Interviewer: A proline sits on a strand of our target, the KTSC domain-containing protein from Microvirga, with several nanobody side chains gathered around it.

The target sequence is: MSGYDRSSSQEAANIQTFGSDVKDATVLSEGNVFVVQVETAQGDFFSLPHTSYAAASATAERLLCA

The starting nanobody is: QVQLQESGGGLVQAGGSLRLSCAASGSSVSTNTMGWYRQAPGKQRELVAVIYRGMIDYADSVKGRFTISRDNAKNTVYLQMDSLRPEDTAVYYCNAIAFGRRPESYWGQGTQVTVSS

Backbone model:
Amino acid sequence: MSGYDRSSSQEAANIQTFGSDVKDATVLSEGNVFVVQVETAQGDFFSLPHTSYAAASATAERLLCA
Amino acid sequence: QVQLQESGGGLVQAGGSLRLSCAASGSSVSTNTMGWYRQAPGKQRELVAVIYRGMIDYADSVKGRFTISRDNAKNTVYLQMDSLRPEDTAVYYCNAIAFGRRPESYWGQGTQVTVSS
């Protein structure tokens, strides 16, 4: 798991706001923006833009490991 | 229908500060991914700051100078811009990406920020 455990209360709150399970998280490049496209087990979707691929990849990895 | 209205733009001297507001209607800023983008003439639109729940990210060019925040009771997102530079001159756009069965992206009309040297 990532270094997010150091701020675990903030990380746990973030995970809770995405529902119980993340079914899929994919990094897409849209110009100079890197977007994590997320599907939840409840069938809901959202997008999380990031300023770098590294940040987007870390977010996707964290969501899939939660 | 989600509608976004930016305000707070204007002319400011370099080193100055400005606070942009994005008032939303038709959906809650607390459940959306909310962002600020900017576009200078002849340049590609760039992501400046994004907030989703407790997650926040900034462009490297504005880190330490800009702060994104939200007020859920007013259904409004802010961009506090400090230590402004002439290269921050752009039209600033508020963006919302709805959480739900069909995610949709919504944009405001933009507010001009001009930083004079």

What surrounds that proline?

Designer: The target's P49 lies near the end of a strand running from F45 to H50, with F18 on a helix nearby. Numbering is sequential along each chain, rather than by an antibody scheme. All structures and binding changes here are computed predictions, not observations.

Interviewer: The first trial changes the binder's G to S at position 100, in CDR3. Weaker or stronger?

Designer: Neither, as predicted. Both residues make a backbone-to-backbone hydrogen bond with target F45, which needs no side chain. The parent, meaning the best design so far, keeps glycine.

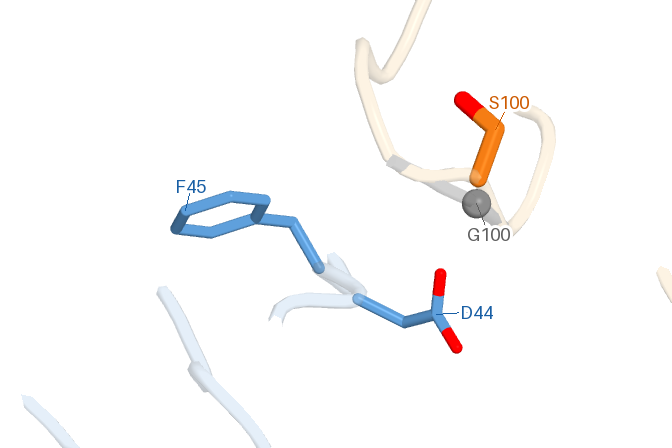
G to S at position 100 near target D44 and F45, with the old side chain gray, the new one orange and target residues blue. Each close-up shows one of several predicted models, with close polar atoms joined by dashes; the discussion ignores those that don't recur across predictions.

Interviewer: Which way does binding move with G to Y at position 54, in CDR2?

Designer: No real shift is predicted. Glycine's backbone hydrogen bonds to target Q10 and N14 give way to a glancing contact between tyrosine and N14. Those bonds may matter little. The parent stands.

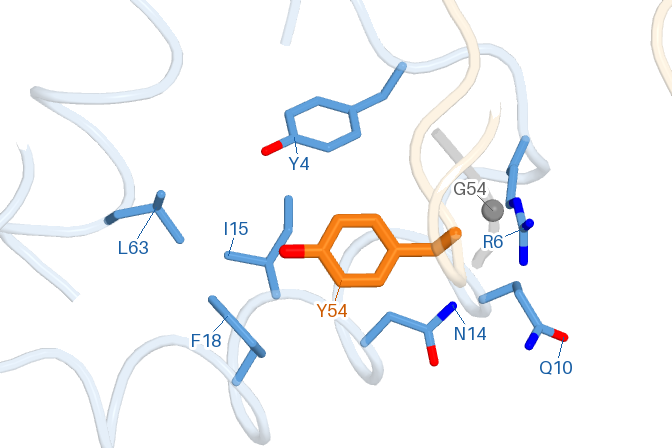
G to Y at position 54, with target residues including Q10, N14 and F18.

Interviewer: Is binding preserved, improved or reduced after T to Q at position 33, in CDR1?

Designer: Reduced, in the prediction, so threonine stays. It hydrogen-bonds to the backbone of target S47 and rests against L48 and P49. Glutamine may be too long, though this variant cannot be placed reliably.

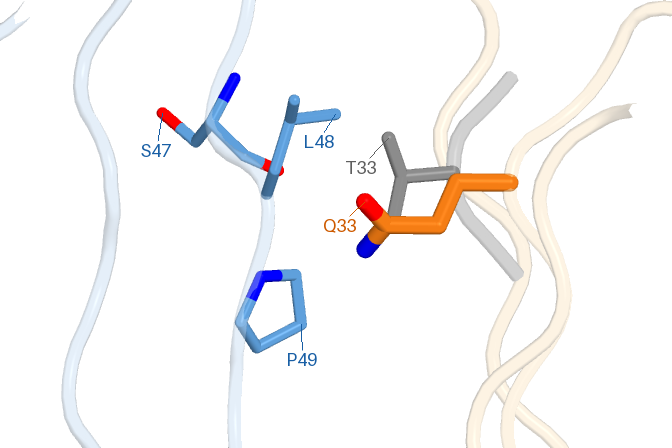
T to Q at position 33, beside target S47, L48 and P49.

Interviewer: Weaker or stronger with R to L at position 101, in CDR3?

Designer: Neither is expected. Arginine lies against target G43, while leucine only grazes G43, D44 and F45, suggesting the charge contributes little. Arginine remains.

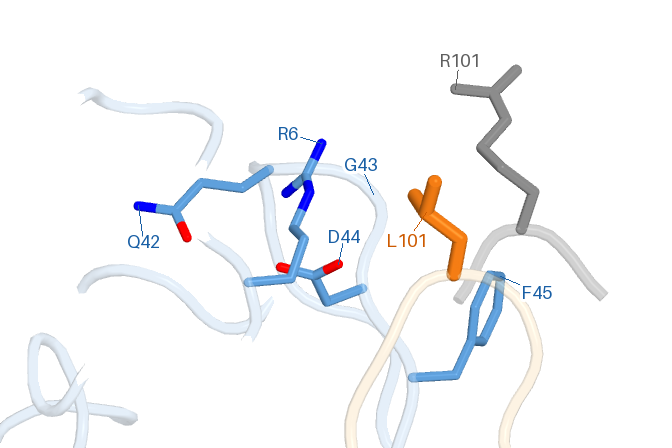
R to L at position 101, with target residues including G43, D44 and F45.

Interviewer: What direction does binding take with T to Y at position 33?

Designer: Steeply downward, by prediction, and the parent is unchanged. A bulky ring probably cannot fit where threonine meets the backbone of target S47, but the variant's placement is too uncertain to confirm that.

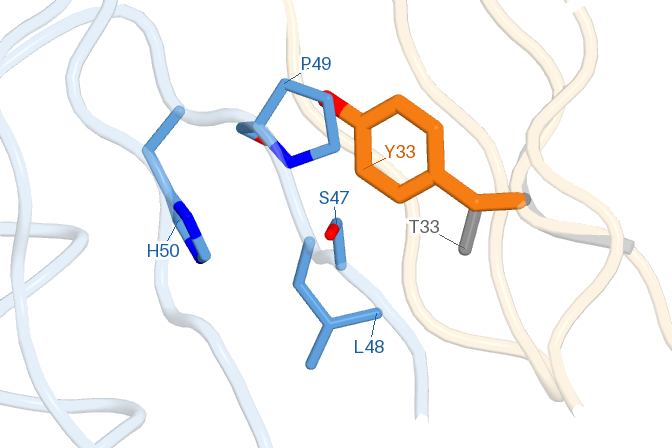
T to Y at position 33, laid onto the parent's pose, with target S47 through H50.

Interviewer: Does V to L at position 50, in CDR2, preserve, improve or reduce binding?

Designer: It reduces predicted binding, so valine stays. Valine sits against target P49, and the longer leucine may crowd that ring. There is no dependable pose to show its contacts.

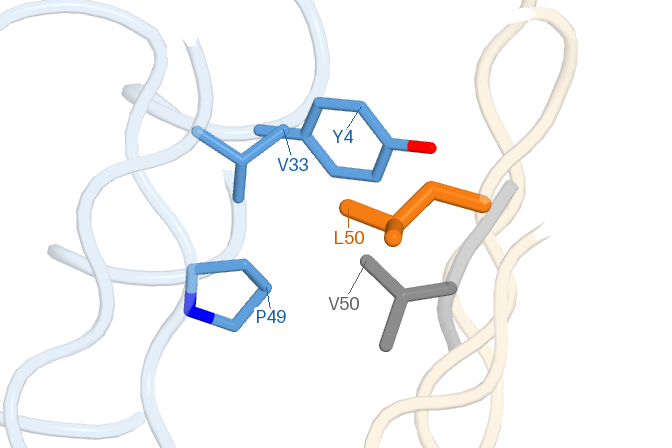
V to L at position 50, near target Y4, V33 and P49.

Interviewer: Take F to N at position 99, in CDR3. Weaker or stronger?

Designer: Much stronger, as modelled, and this becomes the parent. Phenylalanine touches target T40, D44, F45 and F46. Asparagine keeps the F46 contact and hydrogen-bonds to the backbone of S47, so an amide seems to suit this strand. Elsewhere, binder R53 gains hydrogen bonds to the target backbone at Q16 and T17, and binder D57 settles against target T51.

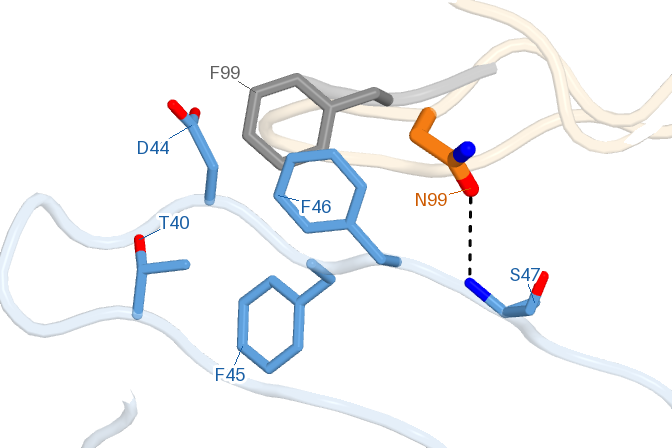
F to N at position 99, with target T40 and D44 through S47.

Interviewer: From that parent, which way does N to D at position 99 send binding?

Designer: Sharply downward in the prediction. Aspartate still touches target F46 but loses the S47 bond, plausibly because it lacks the amide's hydrogen donor. Binder Y52 also loses target F46, and binder R53 its bond to target Q16. Asparagine is kept.

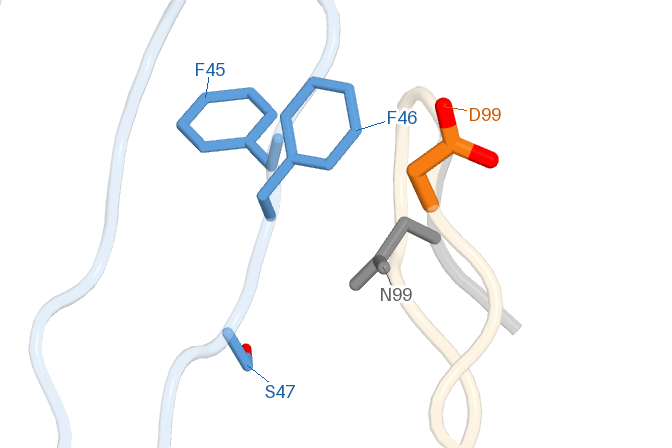
N to D at position 99, beside target F45, F46 and S47.

Interviewer: Is binding preserved, improved or reduced following G to I at position 54?

Designer: Improved, as computed, and isoleucine carries forward. In this parent glycine has no persistent contact with the target, and isoleucine makes none either, so the contacts don't explain the gain.

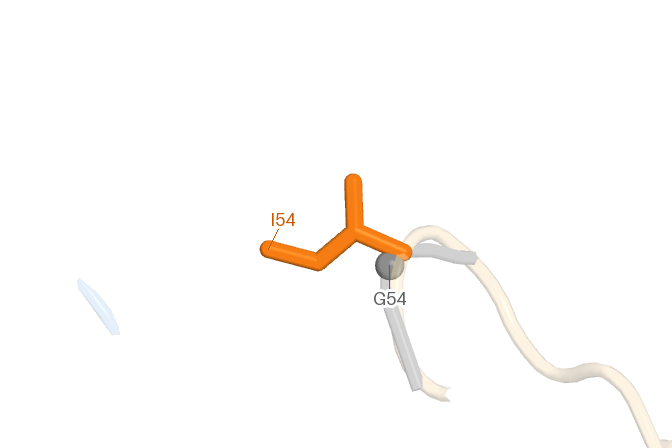
G to I at position 54, with no target residue near enough to draw.

Interviewer: And G to D at position 100, weaker or stronger?

Designer: Far weaker, by prediction, so glycine stays. The backbone bond to target F45 survives, but binder R101 loses its hydrogen bond to the backbone of target Q42. Aspartate may disturb the loop or be repelled by the target's nearby D44.

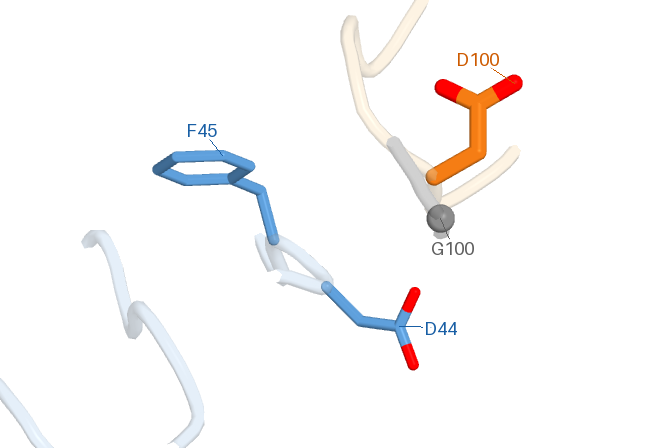
G to D at position 100, near target D44 and F45.

Interviewer: Where does binding go with T to V at position 33?

Designer: A long way down, as modelled. Threonine bonds to target S47 and touches L48, whereas valine just contacts P49. Binder R45 also loses its bond to target N32, and binder R101 its hold on target G43. Since valine is about threonine's size, the missing hydroxyl is the likely cause. Threonine remains.

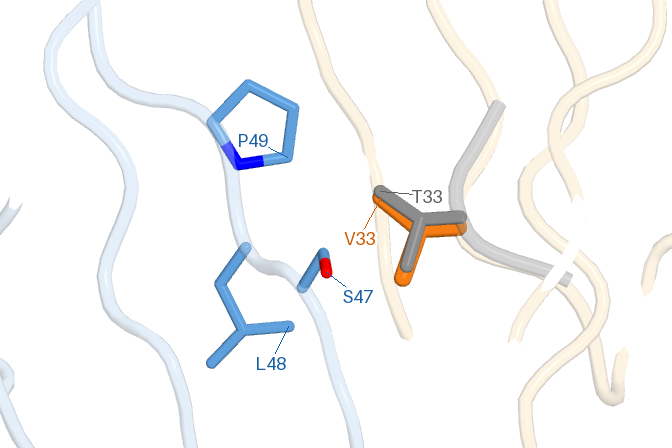
T to V at position 33, beside target S47, L48 and P49.

Interviewer: This trial pairs V to I at position 29, in CDR1, with Y to F at position 52, in CDR2. Preserved, improved or reduced?

Designer: Predicted binding is improved, and both replacements enter the parent. Neither residue at position 29 touches the target consistently. Phenylalanine gives up tyrosine's hydrogen bond to target T17 but still nestles among T17, F18, F46 and L48, a largely hydrophobic patch. Binder R101 trades target Q42 and G43 for F45. Neither replacement can be credited alone.

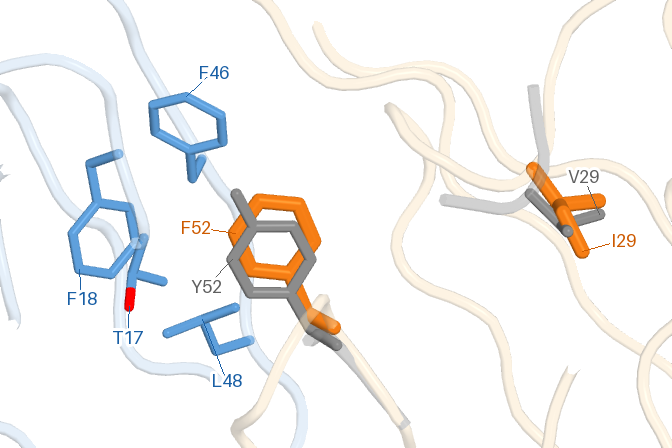
Y to F at position 52 and V to I at position 29, with target T17, F18, F46 and L48.

Interviewer: Weaker or stronger after F to S at position 52?

Designer: Much weaker is the prediction. Serine only brushes target S7 and L48, and the binder shifts, bringing its I54 against target F18, L48 and L63. That apparently cannot make up for the ring's coverage of the patch, so phenylalanine stays.

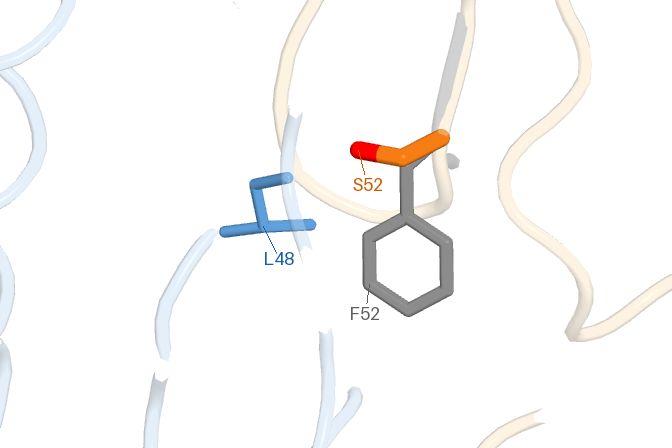
F to S at position 52 near target L48, with the old binder laid onto the new pose.

Interviewer: In which direction does P to L at position 103, in CDR3, move binding?

Designer: Strongly downward, as computed. Proline hardly reaches target S47, while leucine contacts E30 and V35. However, binder D57 and Y58 lose their hydrogen bonds to target T51. The new packing may come at the expense of those bonds, or proline's rigidity may support the loop. The parent keeps proline.

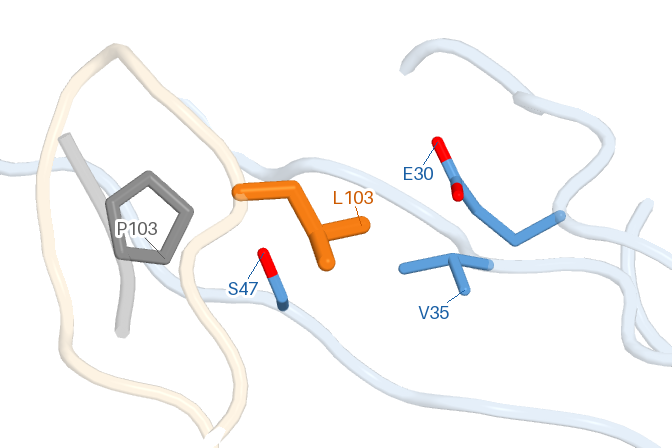
P to L at position 103, with target E30, V35 and S47.

Interviewer: With G to V at position 100, is binding preserved, improved or reduced?

Designer: Greatly reduced, by prediction, so glycine is retained. The backbone bond to target F45 persists. Binder M55 loses target L48 and binder R101 loses target F45, although the binder's D57 and P103 gain contacts. Perhaps this loop has little tolerance for anything larger than serine, which was neutral in an earlier parent.

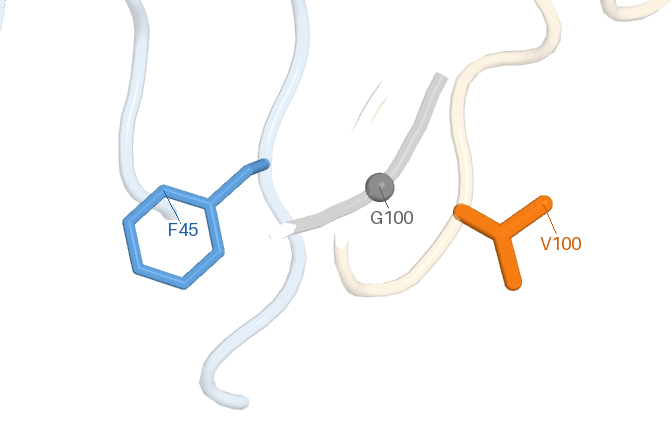
G to V at position 100, beside target F45.

Interviewer: On the current parent, is R to L at position 101 weaker or stronger?

Designer: Again neither, as modelled. Arginine now leans on target F45, while leucine skims G43, D44 and F45. Other changes may offset each other: binder T33 gains contact with target L48, for example, as binder M55 loses it. Arginine stays.

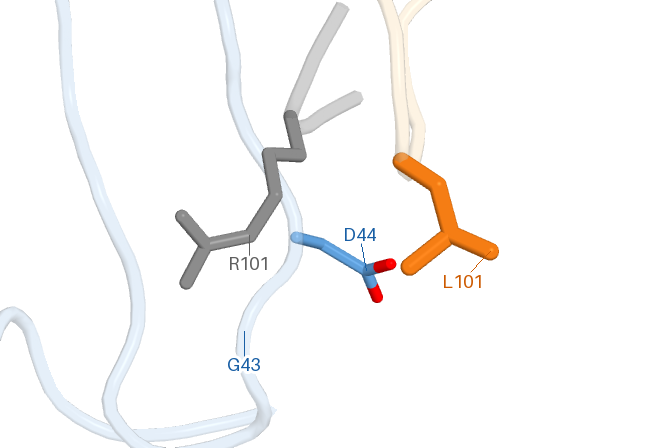
R to L at position 101 near target G43 and D44, with the old binder laid onto the new pose.

Interviewer: Which design comes out best overall?

Designer: The one carrying V to I at position 29, Y to F at position 52, G to I at position 54 and F to N at position 99. It is predicted to bind far better than the start, with a confidently modelled interface.

Its sequence is: QVQLQESGGGLVQAGGSLRLSCAASGSSISTNTMGWYRQAPGKQRELVAVIFRIMIDYADSVKGRFTISRDNAKNTVYLQMDSLRPEDTAVYYCNAIANGRRPESYWGQGTQVTVSS

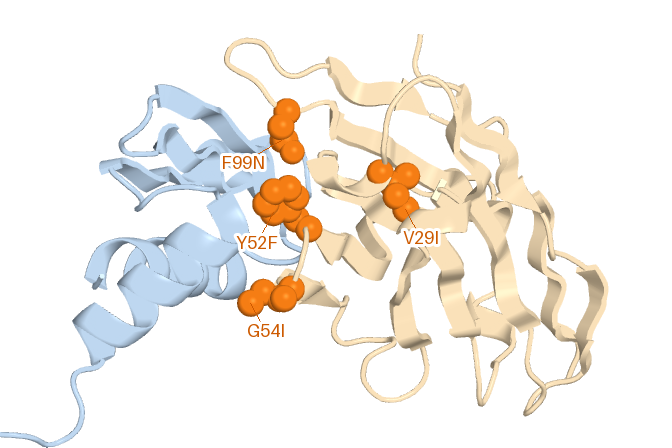
The whole final complex, with the target pale blue, the binder pale orange and side chains that differ from the start as orange spheres.

Interviewer: So what does this target want from a binder?

Designer: The predictions favor hydrogen bonds to its strand backbone, with hydrophobic packing alongside. On the binder, that means threonine's hydroxyl at 33 and asparagine's amide at 99, both reaching target S47, and glycine at 100 pairing with target F45. An aromatic ring at binder position 52 covers target F18, F46 and L48, while a compact valine at 50 meets target P49. The bonds from binder D57 and Y58 to target T51 look worth protecting, as does proline at 103.

Isoleucine is favored at binder position 54 for unclear reasons, and 101 accepts arginine or leucine. The predictions argue against bulk or a missing hydroxyl at 33, leucine at 50 or 103, serine at 52, aspartate at 99, and aspartate or valine at 100.